# Designing a minibinder for a DUF2383 domain-containing protein

The binder covers a mostly helical surface on a DUF2383 domain-containing protein from Cytophagales, where aromatic and aliphatic side chains lie among charged ones. The binder itself has 94 residues and three helices. All structures and binding outcomes here are predictions from modeled complexes, not measurements.

Target sequence: MTSKEKSIKEVYSAICHSKSIYEKAAESAHNPSLRKDLKELSKERDEYAIRLKKYLDDRGMKVTSSTNFDLDSWYENLEITISDLFIEKNTPTLLKHVIRADEVLDETISKCRKEVGVDSEDGLIEELDAIKAHVNQEIEITKERLTHFSWP

Starting binder: SKKEKKKIKKAIKKYEKSAKKAIVNLLKIAIILSVGDVDDDTVERIEDLIKKAKSAIRRAMRAALKAKSPEAVQAARKLRGDLRKLAKFHKKRR

Predicted starting complex, target first:
């Protein structure tokens, strides 16, 4: 597997993980406006994942199910461990999880962008740049929300 | 005392920063493992991330002890356990 192919598959995996975290955060959110926002953000990530999977499929770079490692299951065990220590499912904790997922997604896109380089004739660079811009915007919005929960 | 409370708050902030860095590095390892490629470059990337996660966990443990927080100490131990599980999976795949 080439470095380019590996990096694209890593972005796909990170997007799917971010989608999953936004879904779970929406299910746990008490505020209806926040719940709606989180559901919409999860749906946007699903749309990114679908387009990226199609890109891979069209090029014979199928995401295989041969690995025995389940990323979402592993992260849920880690999330449960951290949550158990604080004995709370609250909005600041939910927002921290989505930020972490999006920060890793942003870094994964940056690595992929370097591996892809100037190979832009098939639209991948434009897609990666668009996803990265959106993800960075959402990270900053979510961090701002977090500061409101830290006020006395 | 007010001085001791300030030191504890500072230690808690350092713990939180170090623990976040540990979790981010663990998640990066998990993403790479989910793709399933085991070539030499991938192995080197995973091993570098393991070193970074170990360093972050050690810093989180030191900060947890300075904060005198049994909860933070237990969390740092669990993060270390989570890293060991990922490292074991990585070793089996090599």
């Amino acid at each position: 597997m080439t470095s380019k192919e590996k990096s694209i598959k890593e972005v796909y995996s990170a997007i799917c993980h971010s989608k999953s975290i936004y879904e779970k955060a929406a299910e746990s959110a008490h505020n209806p406006s926040l719940r709606k926002d989180l559901k919409e953000l999860s749906k946007e990530r699903d749309e990114y994942a679908i387009r990226l999977k199609k890109y891979l499929d069209d090029r014979g770079m199928k995401v295989t199910s041969s690995t025995n490692f389940d990323l979402d299951s592993w992260y849920e065990n880690l999330e449960i461990t951290i949550s158990d220590l604080f004995i709370e499912k609250n909005t600041p904790t939910l927002l921290k999880h989505v930020i972490r997922a999006d920060e890793v997604l942003d870094e994964t896109i940056s690595k992929c962008r370097k591996e892809v380089g100037v190979d832009s004739e098939d639209g991948l660079i434009e897609e990666l740049d668009a996803i990265k811009a959106h993800v960075n915007q959402e990270i900053e919005i979510t961090k701002e929300r977090l500061t409101h929960f830290s006020w006395p | 005392s007010k001085k001791e409370k300030k030191k504890i708050k500072k230690a808690i902030k350092k713990y939180e920063k170090s623990a976040k860095k540990a979790i981010v590095n663990l998640l990066k390892i998990a993403i790479i493992l989910s793709v399933g490629d085991v070539d030499d470059d991938t192995v080197e990337r995973i091993e570098d991330l393991i070193k970074k996660a170990k360093s972050a966990i050690r810093r989180a443990m030191r900060a947890a002890l300075k904060a005198k927080s049994p909860e933070a100490v237990q969390a740092a131990r669990k993060l270390r356990g989570d890293l060991r599980k990922l490292a074991k999976f990585h070793k089996k795949r090599r």

Mutations always refer to the binder. Each variant is compared with the parent sequence, the best design up to that point.

## Helix 1 and the loop that follows

What does L27F+A30G+I32V+F89P do to complex formation? Leu27 rests on the target's His17 and Val104, Ala30 on Trp74, and Phe89 on Asn68 and Phe69, while Ile32 grazes Glu10.

Result: Complex formation is predicted to be strongly disfavored. Phe27 reaches the target's Trp74, Tyr75 and Leu78, but Gly30 makes only faint contact and Pro89 lets go. Glycine and proline both tend to destabilize helices, which may contribute.

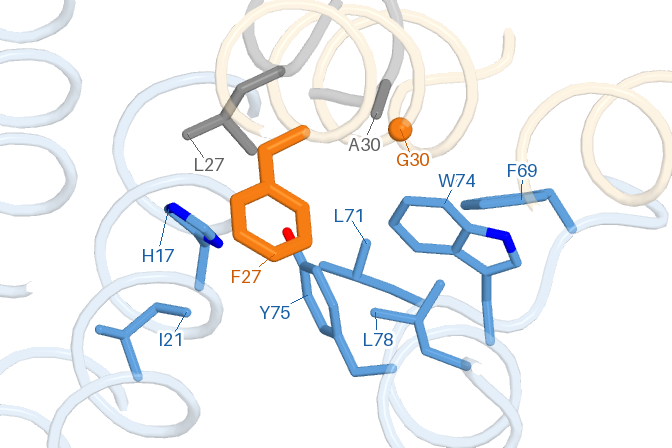
L27F and A30G near the target's His17, Trp74 and Tyr75, with old side chains gray, new ones orange and target residues blue. Here and below, any dashes link polar atoms that lie close in one sampled model; the description keeps to bonds found in a majority of the models.

Can L26A+D37T+D39A+R45V out-bind the parent? Asp37 lies against the target's Met1 and Lys6, Asp39 forms a salt bridge with Lys6, and Arg45 forms one with Glu10. Leu26 has no lasting contact.

Result: No, it is predicted to fall far short, and its position on the target is uncertain. Removing complementary charges is a plausible cause, though Ala26 could also loosen the binder's own packing.

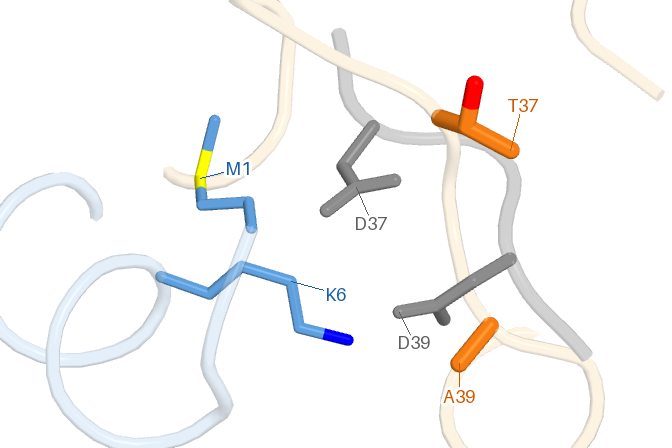
D37T and D39A overlaid on the parent's pose, beside the target's Met1 and Lys6.

Does L27T+A30I make the design a weaker binder? Leu27 contacts the target's His17 and Val104, and Ala30 contacts Trp74.

Result: No, a stronger one in the prediction, and it becomes the parent. Thr27 keeps His17, while Ile30 nestles against the target's Phe69, Trp74, Tyr75 and Leu78. Isoleucine probably fills hydrophobic space that alanine leaves open, although the two mutations cannot be separated here.

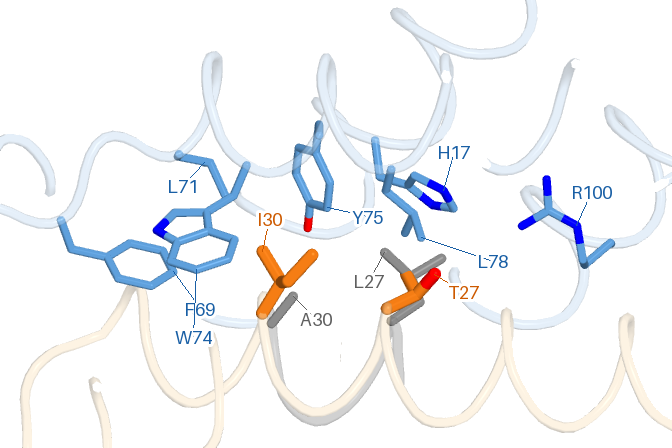
L27T and A30I among the target's His17, Phe69, Trp74, Tyr75 and Leu78.

## Where helices 1 and 3 meet the target

How does I32S+D41A+S69N+K78Q affect complex formation? Lys78 forms a salt bridge with the target's Asp84. Ile32, Asp41 and Ser69 only brush Glu10, Lys6 and Ile87, respectively.

Result: Complex formation is predicted to be disfavored. Gln78 merely skims the target's Thr81, and the binder also loses packing on Leu85 and the bridge from its Lys20 to Glu103. The cost may be spread over these losses.

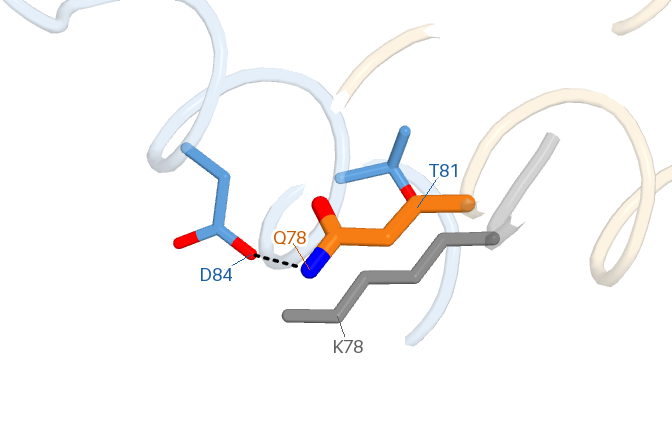
K78Q beside the target's Thr81 and Asp84.

Can I31G+L33I+E71Q+K85D bind better than the parent? Ile31 sits on the target's Glu10, Ser13 and Ala14, Leu33 on Phe69, and Lys85 on Trp74. Glu71 makes no regular contact.

Result: No, predicted binding is far poorer, with no reliable placement. Glycine removes a well-packed side chain and may weaken helix 1, making it a suspect among the four.

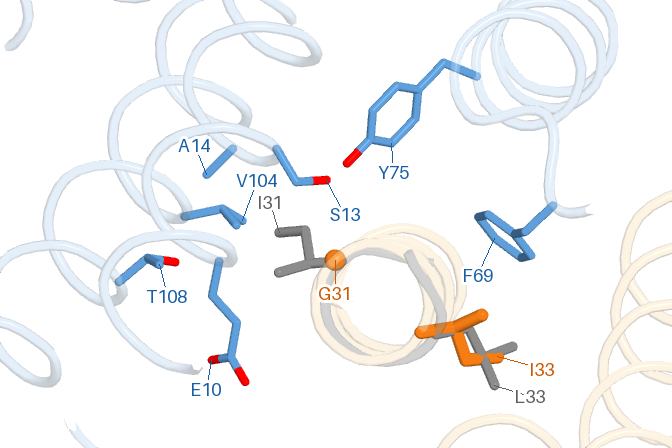
I31G and L33I overlaid on the parent's pose, near the target's Glu10, Ser13, Ala14 and Phe69.

Does I23N+L33Q+K78A+R93E weaken binding? Ile23 meets the target's Ile82, Leu85 and Arg100, Leu33 meets Phe69, and Lys78 pairs with Asp84. Arg93 has no steady partner.

Result: No, predicted binding is about unchanged, and the parent stays. Asn23, Gln33 and Ala78 make only light contact, while Glu93 gains the target's Asn68. The bridge to Asp84 therefore looks dispensable, so its loss may not explain the earlier K78Q variant.

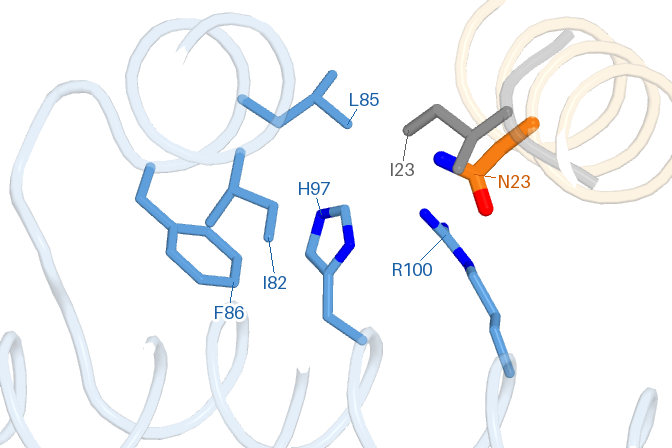
I23N near the target's Ile82, Leu85, His97 and Arg100.

What happens to complex formation with K20D+I23V+V24T+D82Q? Lys20 lies along the target's Arg100 and pairs with Glu103. Ile23 contacts Ile82, Leu85 and Arg100, Val24 contacts Arg100 and Val104, and Asp82 hydrogen-bonds to Thr81.

Result: Complex formation is predicted to be favored, and this is the new parent. Asp20 forms a salt bridge with the target's Arg100, and Gln82 hydrogen-bonds to the backbone of Asn77. Val23 keeps Ile82 and Arg100, while Thr24 touches only lightly. An acid may suit the neighboring arginine better than lysine does, but no mutation is tested alone.

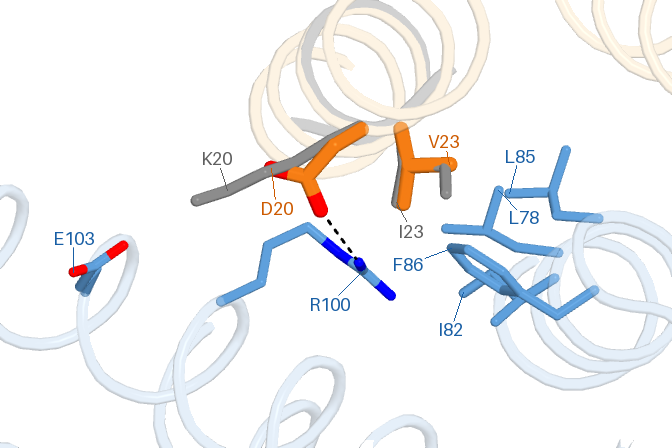
K20D and I23V near the target's Ile82, Arg100 and Glu103.

## Around the target's Trp74

Can K9A+L86I out-bind the parent? Lys9 grazes the target's Pro152, and Leu86 leans on Trp74.

Result: No, the prediction is roughly a tie, so the parent is kept. Ala9 loses a marginal contact, while Ile86 stays on the target's Trp74, joined by the binder's Phe89. Either aliphatic side chain seems to suit the ring.

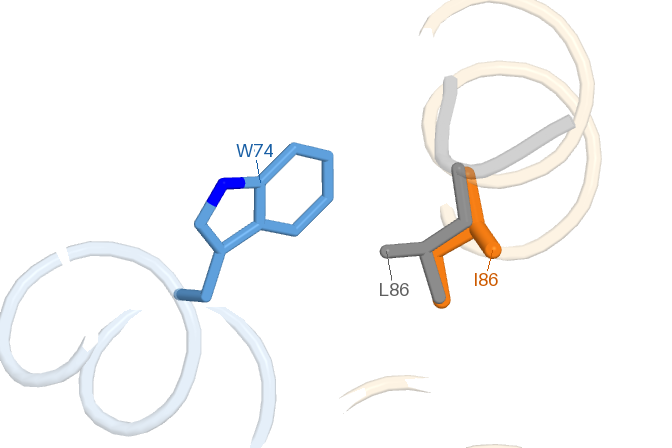
L86I beside the target's Trp74.

Does K85A+R93Q make a weaker binder? Lys85 lies against the target's Trp74, and Arg93 brushes Phe69.

Result: No, predicted binding is much the same, and neither mutation is kept. Ala85 still reaches the target's Trp74, and Gln93 has no lasting contact. Neither positive charge appears necessary.

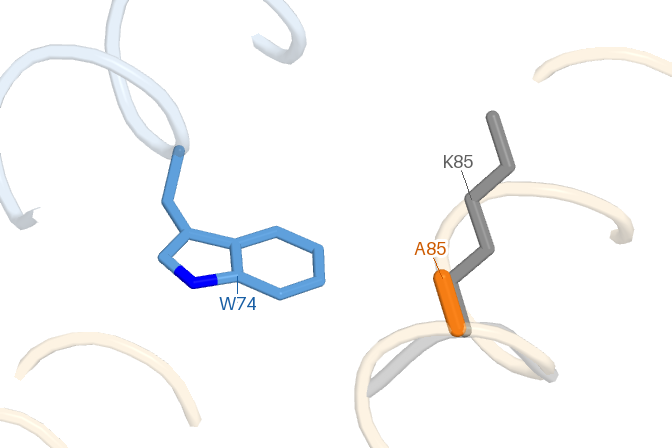
K85A beside the target's Trp74.

## Along the middle of helix 1

How does complex formation respond to Y15F+T27F+I32P+F89P? Thr27 rests on the target's His17, and Phe89 on Asn68 and Phe69. Tyr15 and Ile32 skim Leu85 and Glu10.

Result: Complex formation is predicted to be strongly disfavored, and the binder shifts. Phe27 adds the target's Ile21 and Ala101, but Pro89 loses its contacts. Prolines in two helices probably distort the binder, so Phe27 cannot be judged separately.

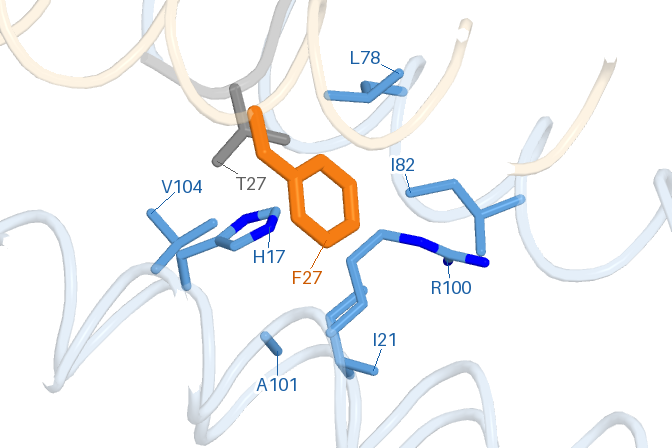
T27F near the target's His17, Ile21 and Ala101.

Can K9L+V23A+I31S+T42V outdo the parent? Val23 contacts the target's Ile82 and Arg100, and Ile31 contacts Glu10, Ser13 and Ala14. Thr42 hydrogen-bonds to Lys6, and Lys9 grazes Pro152.

Result: No, it falls far short in predicted binding. The binder moves, Ala23 and Ser31 disengage, and Ile30 leaves the target's Trp74. Smaller side chains may no longer seat helix 1, and valine cannot make threonine's hydrogen bond.

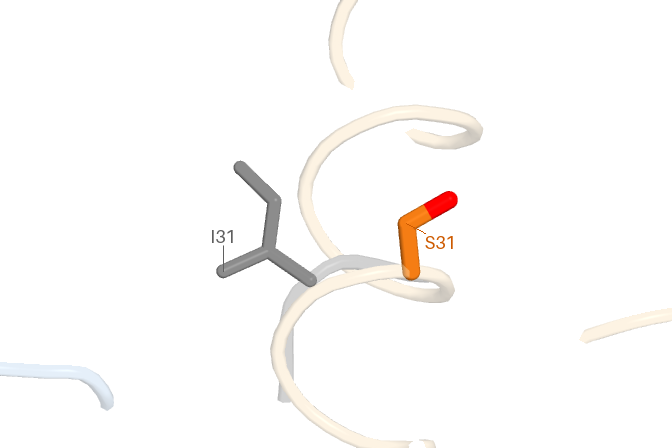
I31S with the parent binder overlaid on the new pose, where no target residue is near enough to draw.

Does I31E+T42E weaken binding? Ile31 covers the target's Glu10, Ser13 and Ala14, and Thr42 hydrogen-bonds to Lys6.

Result: Yes, it is predicted to be much weaker. Glu31 keeps the target's Ala14 and hydrogen-bonds to Thr108. Glu42 pairs with Lys6 but sits near Glu10, which loses its bridge to the binder's Arg45. Charge repulsion and lost hydrophobic packing probably outweigh the new polar contacts.

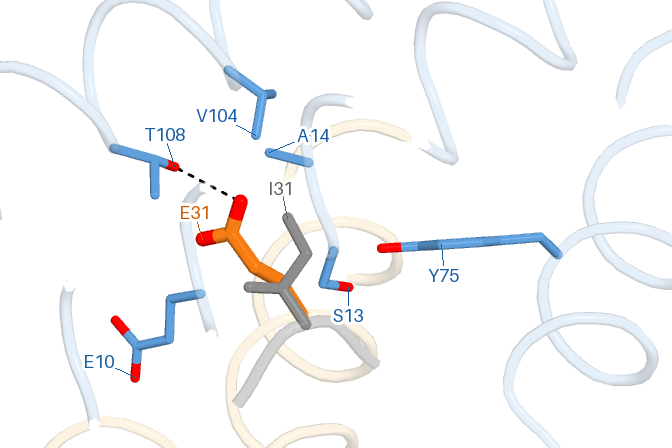
I31E near the target's Glu10, Ser13, Ala14 and Thr108.

What does I30W+I32R+V35E+F89V do to complex formation? Ile30 sits among the target's Phe69, Trp74, Tyr75 and Leu78, and Val35 against Met1, Lys6, Lys9 and Glu10. Phe89 contacts Asn68 and Phe69, and Ile32 brushes Glu10.

Result: Complex formation is predicted to be heavily disfavored. The binder adopts a different pose, with Trp30, Glu35 and Val89 off the target and Arg32 hydrogen-bonded to its Thr67. Tryptophan may be too bulky for isoleucine's site, and glutamate too polar for valine's.

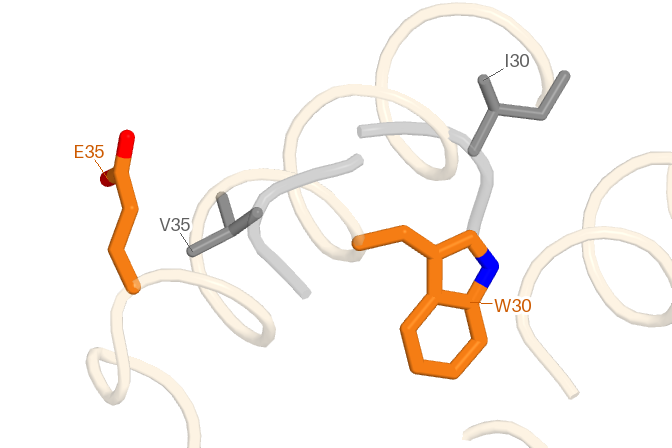
I30W and V35E with the parent binder overlaid on the new pose, where no target residue is near enough to draw.

## Across the aromatic patch and its polar borders

Can E16L+Q82F out-bind the parent? Glu16 lies on the target's Phe86, and Gln82 packs against Asn77 and hydrogen-bonds to its backbone.

Result: No, it about ties in the prediction, and the parent remains. Leu16 keeps the target's Phe86, and Phe82 contacts Trp74, Asn77 and Leu78. Added packing may offset the lost hydrogen bond.

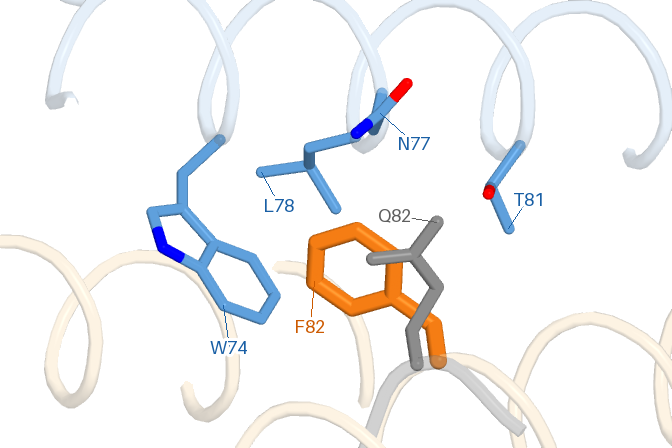
Q82F near the target's Trp74, Asn77 and Leu78.

Does D20K+I30A make a weaker binder? Asp20 pairs with the target's Arg100, and Ile30 contacts Phe69, Trp74, Tyr75 and Leu78.

Result: Yes, predicted binding is weaker. Lys20 stays against the target's Arg100 without a salt bridge, and Ala30 loses Tyr75 and Leu78. Both mutations restore starting residues, suggesting that at least one of Asp20 and Ile30 contributes to the earlier gains.

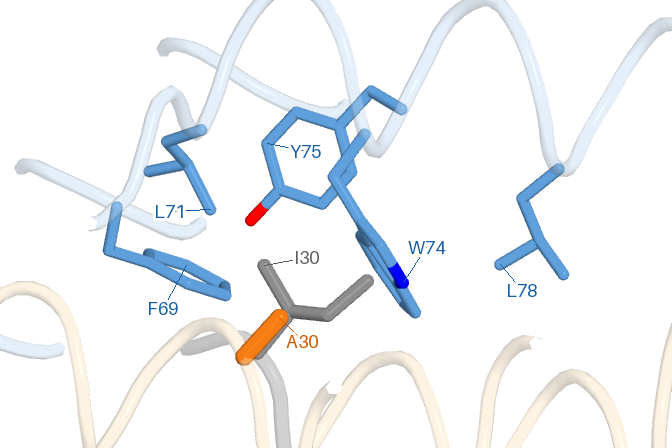
I30A among the target's Phe69, Trp74, Tyr75 and Leu78.

How does R45Y+E71V affect complex formation? Arg45 pairs with the target's Glu10, although it also lies near the like-charged Lys111. Glu71 has no steady contact.

Result: Complex formation is predicted to be disfavored. Tyr45 only grazes the target's Glu107 and Lys111, and Val71 brushes Asp84. The bridge to Glu10 disappears, as does the one from the binder's Asp39 to Lys6, probably costing more than relief of the repulsion returns.

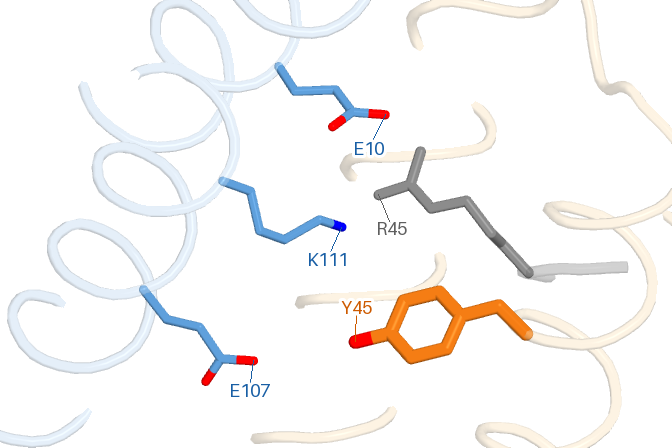
R45Y near the target's Glu10, Glu107 and Lys111.

Can E16D+L33Q bind better than the parent? Glu16 rests on the target's Phe86, and Leu33 on Phe69.

Result: No, predicted binding is about level, and the parent stays. Asp16 and Gln33 keep the same partners, suggesting that both positions tolerate polar side chains.

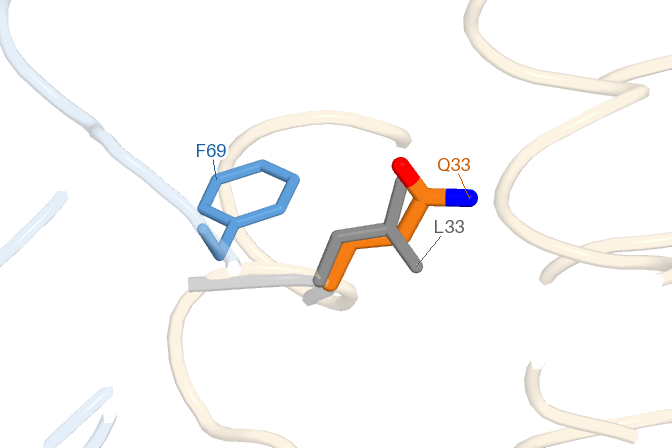
L33Q beside the target's Phe69.

## What this target wants from a binder

The best design carries K20D+I23V+V24T+L27T+A30I+D82Q. It is predicted to bind far better than the starting binder, with a confidently modeled interface.

Final binder: SKKEKKKIKKAIKKYEKSADKAVTNLTKIIIILSVGDVDDDTVERIEDLIKKAKSAIRRAMRAALKAKSPEAVQAARKLRGQLRKLAKFHKKRR

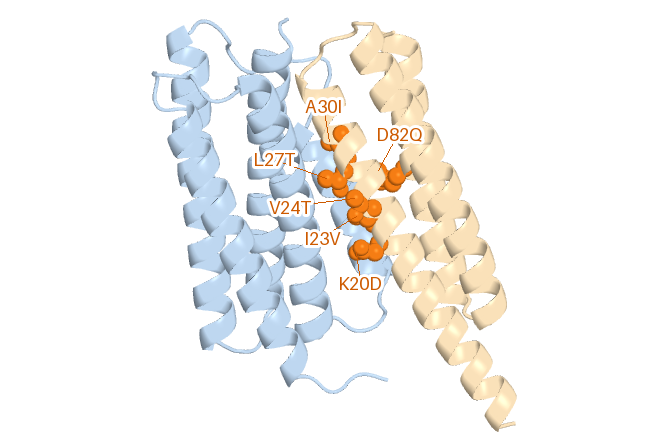
The final complex, with the target pale blue, the binder pale orange and side chains changed from the start as orange spheres.

The predictions favor an intact helix 1 with medium-sized hydrophobic side chains: Ile30 against the target's Phe69, Trp74, Tyr75 and Leu78, Ile31 over Ser13 and Ala14, and Val35 near Met1. Thr27 suits the target's His17, while the binder's Leu86 or Ile86 and Phe89 cover Trp74 and Phe69.

Around this center, they favor complementary polar groups: Asp20 for the target's Arg100, Asp39 and Thr42 for Lys6, and Arg45 for Glu10. Binder positions 9, 16, 33, 82, 85 and 93 accept some variety.

They disfavor variants with glycine or proline in the contacting helices, very small or very large residues at binder position 30, replacements for Ile31, or added acid near the target's Glu10. Because mutations always come in groups, these preferences are inferences from combinations.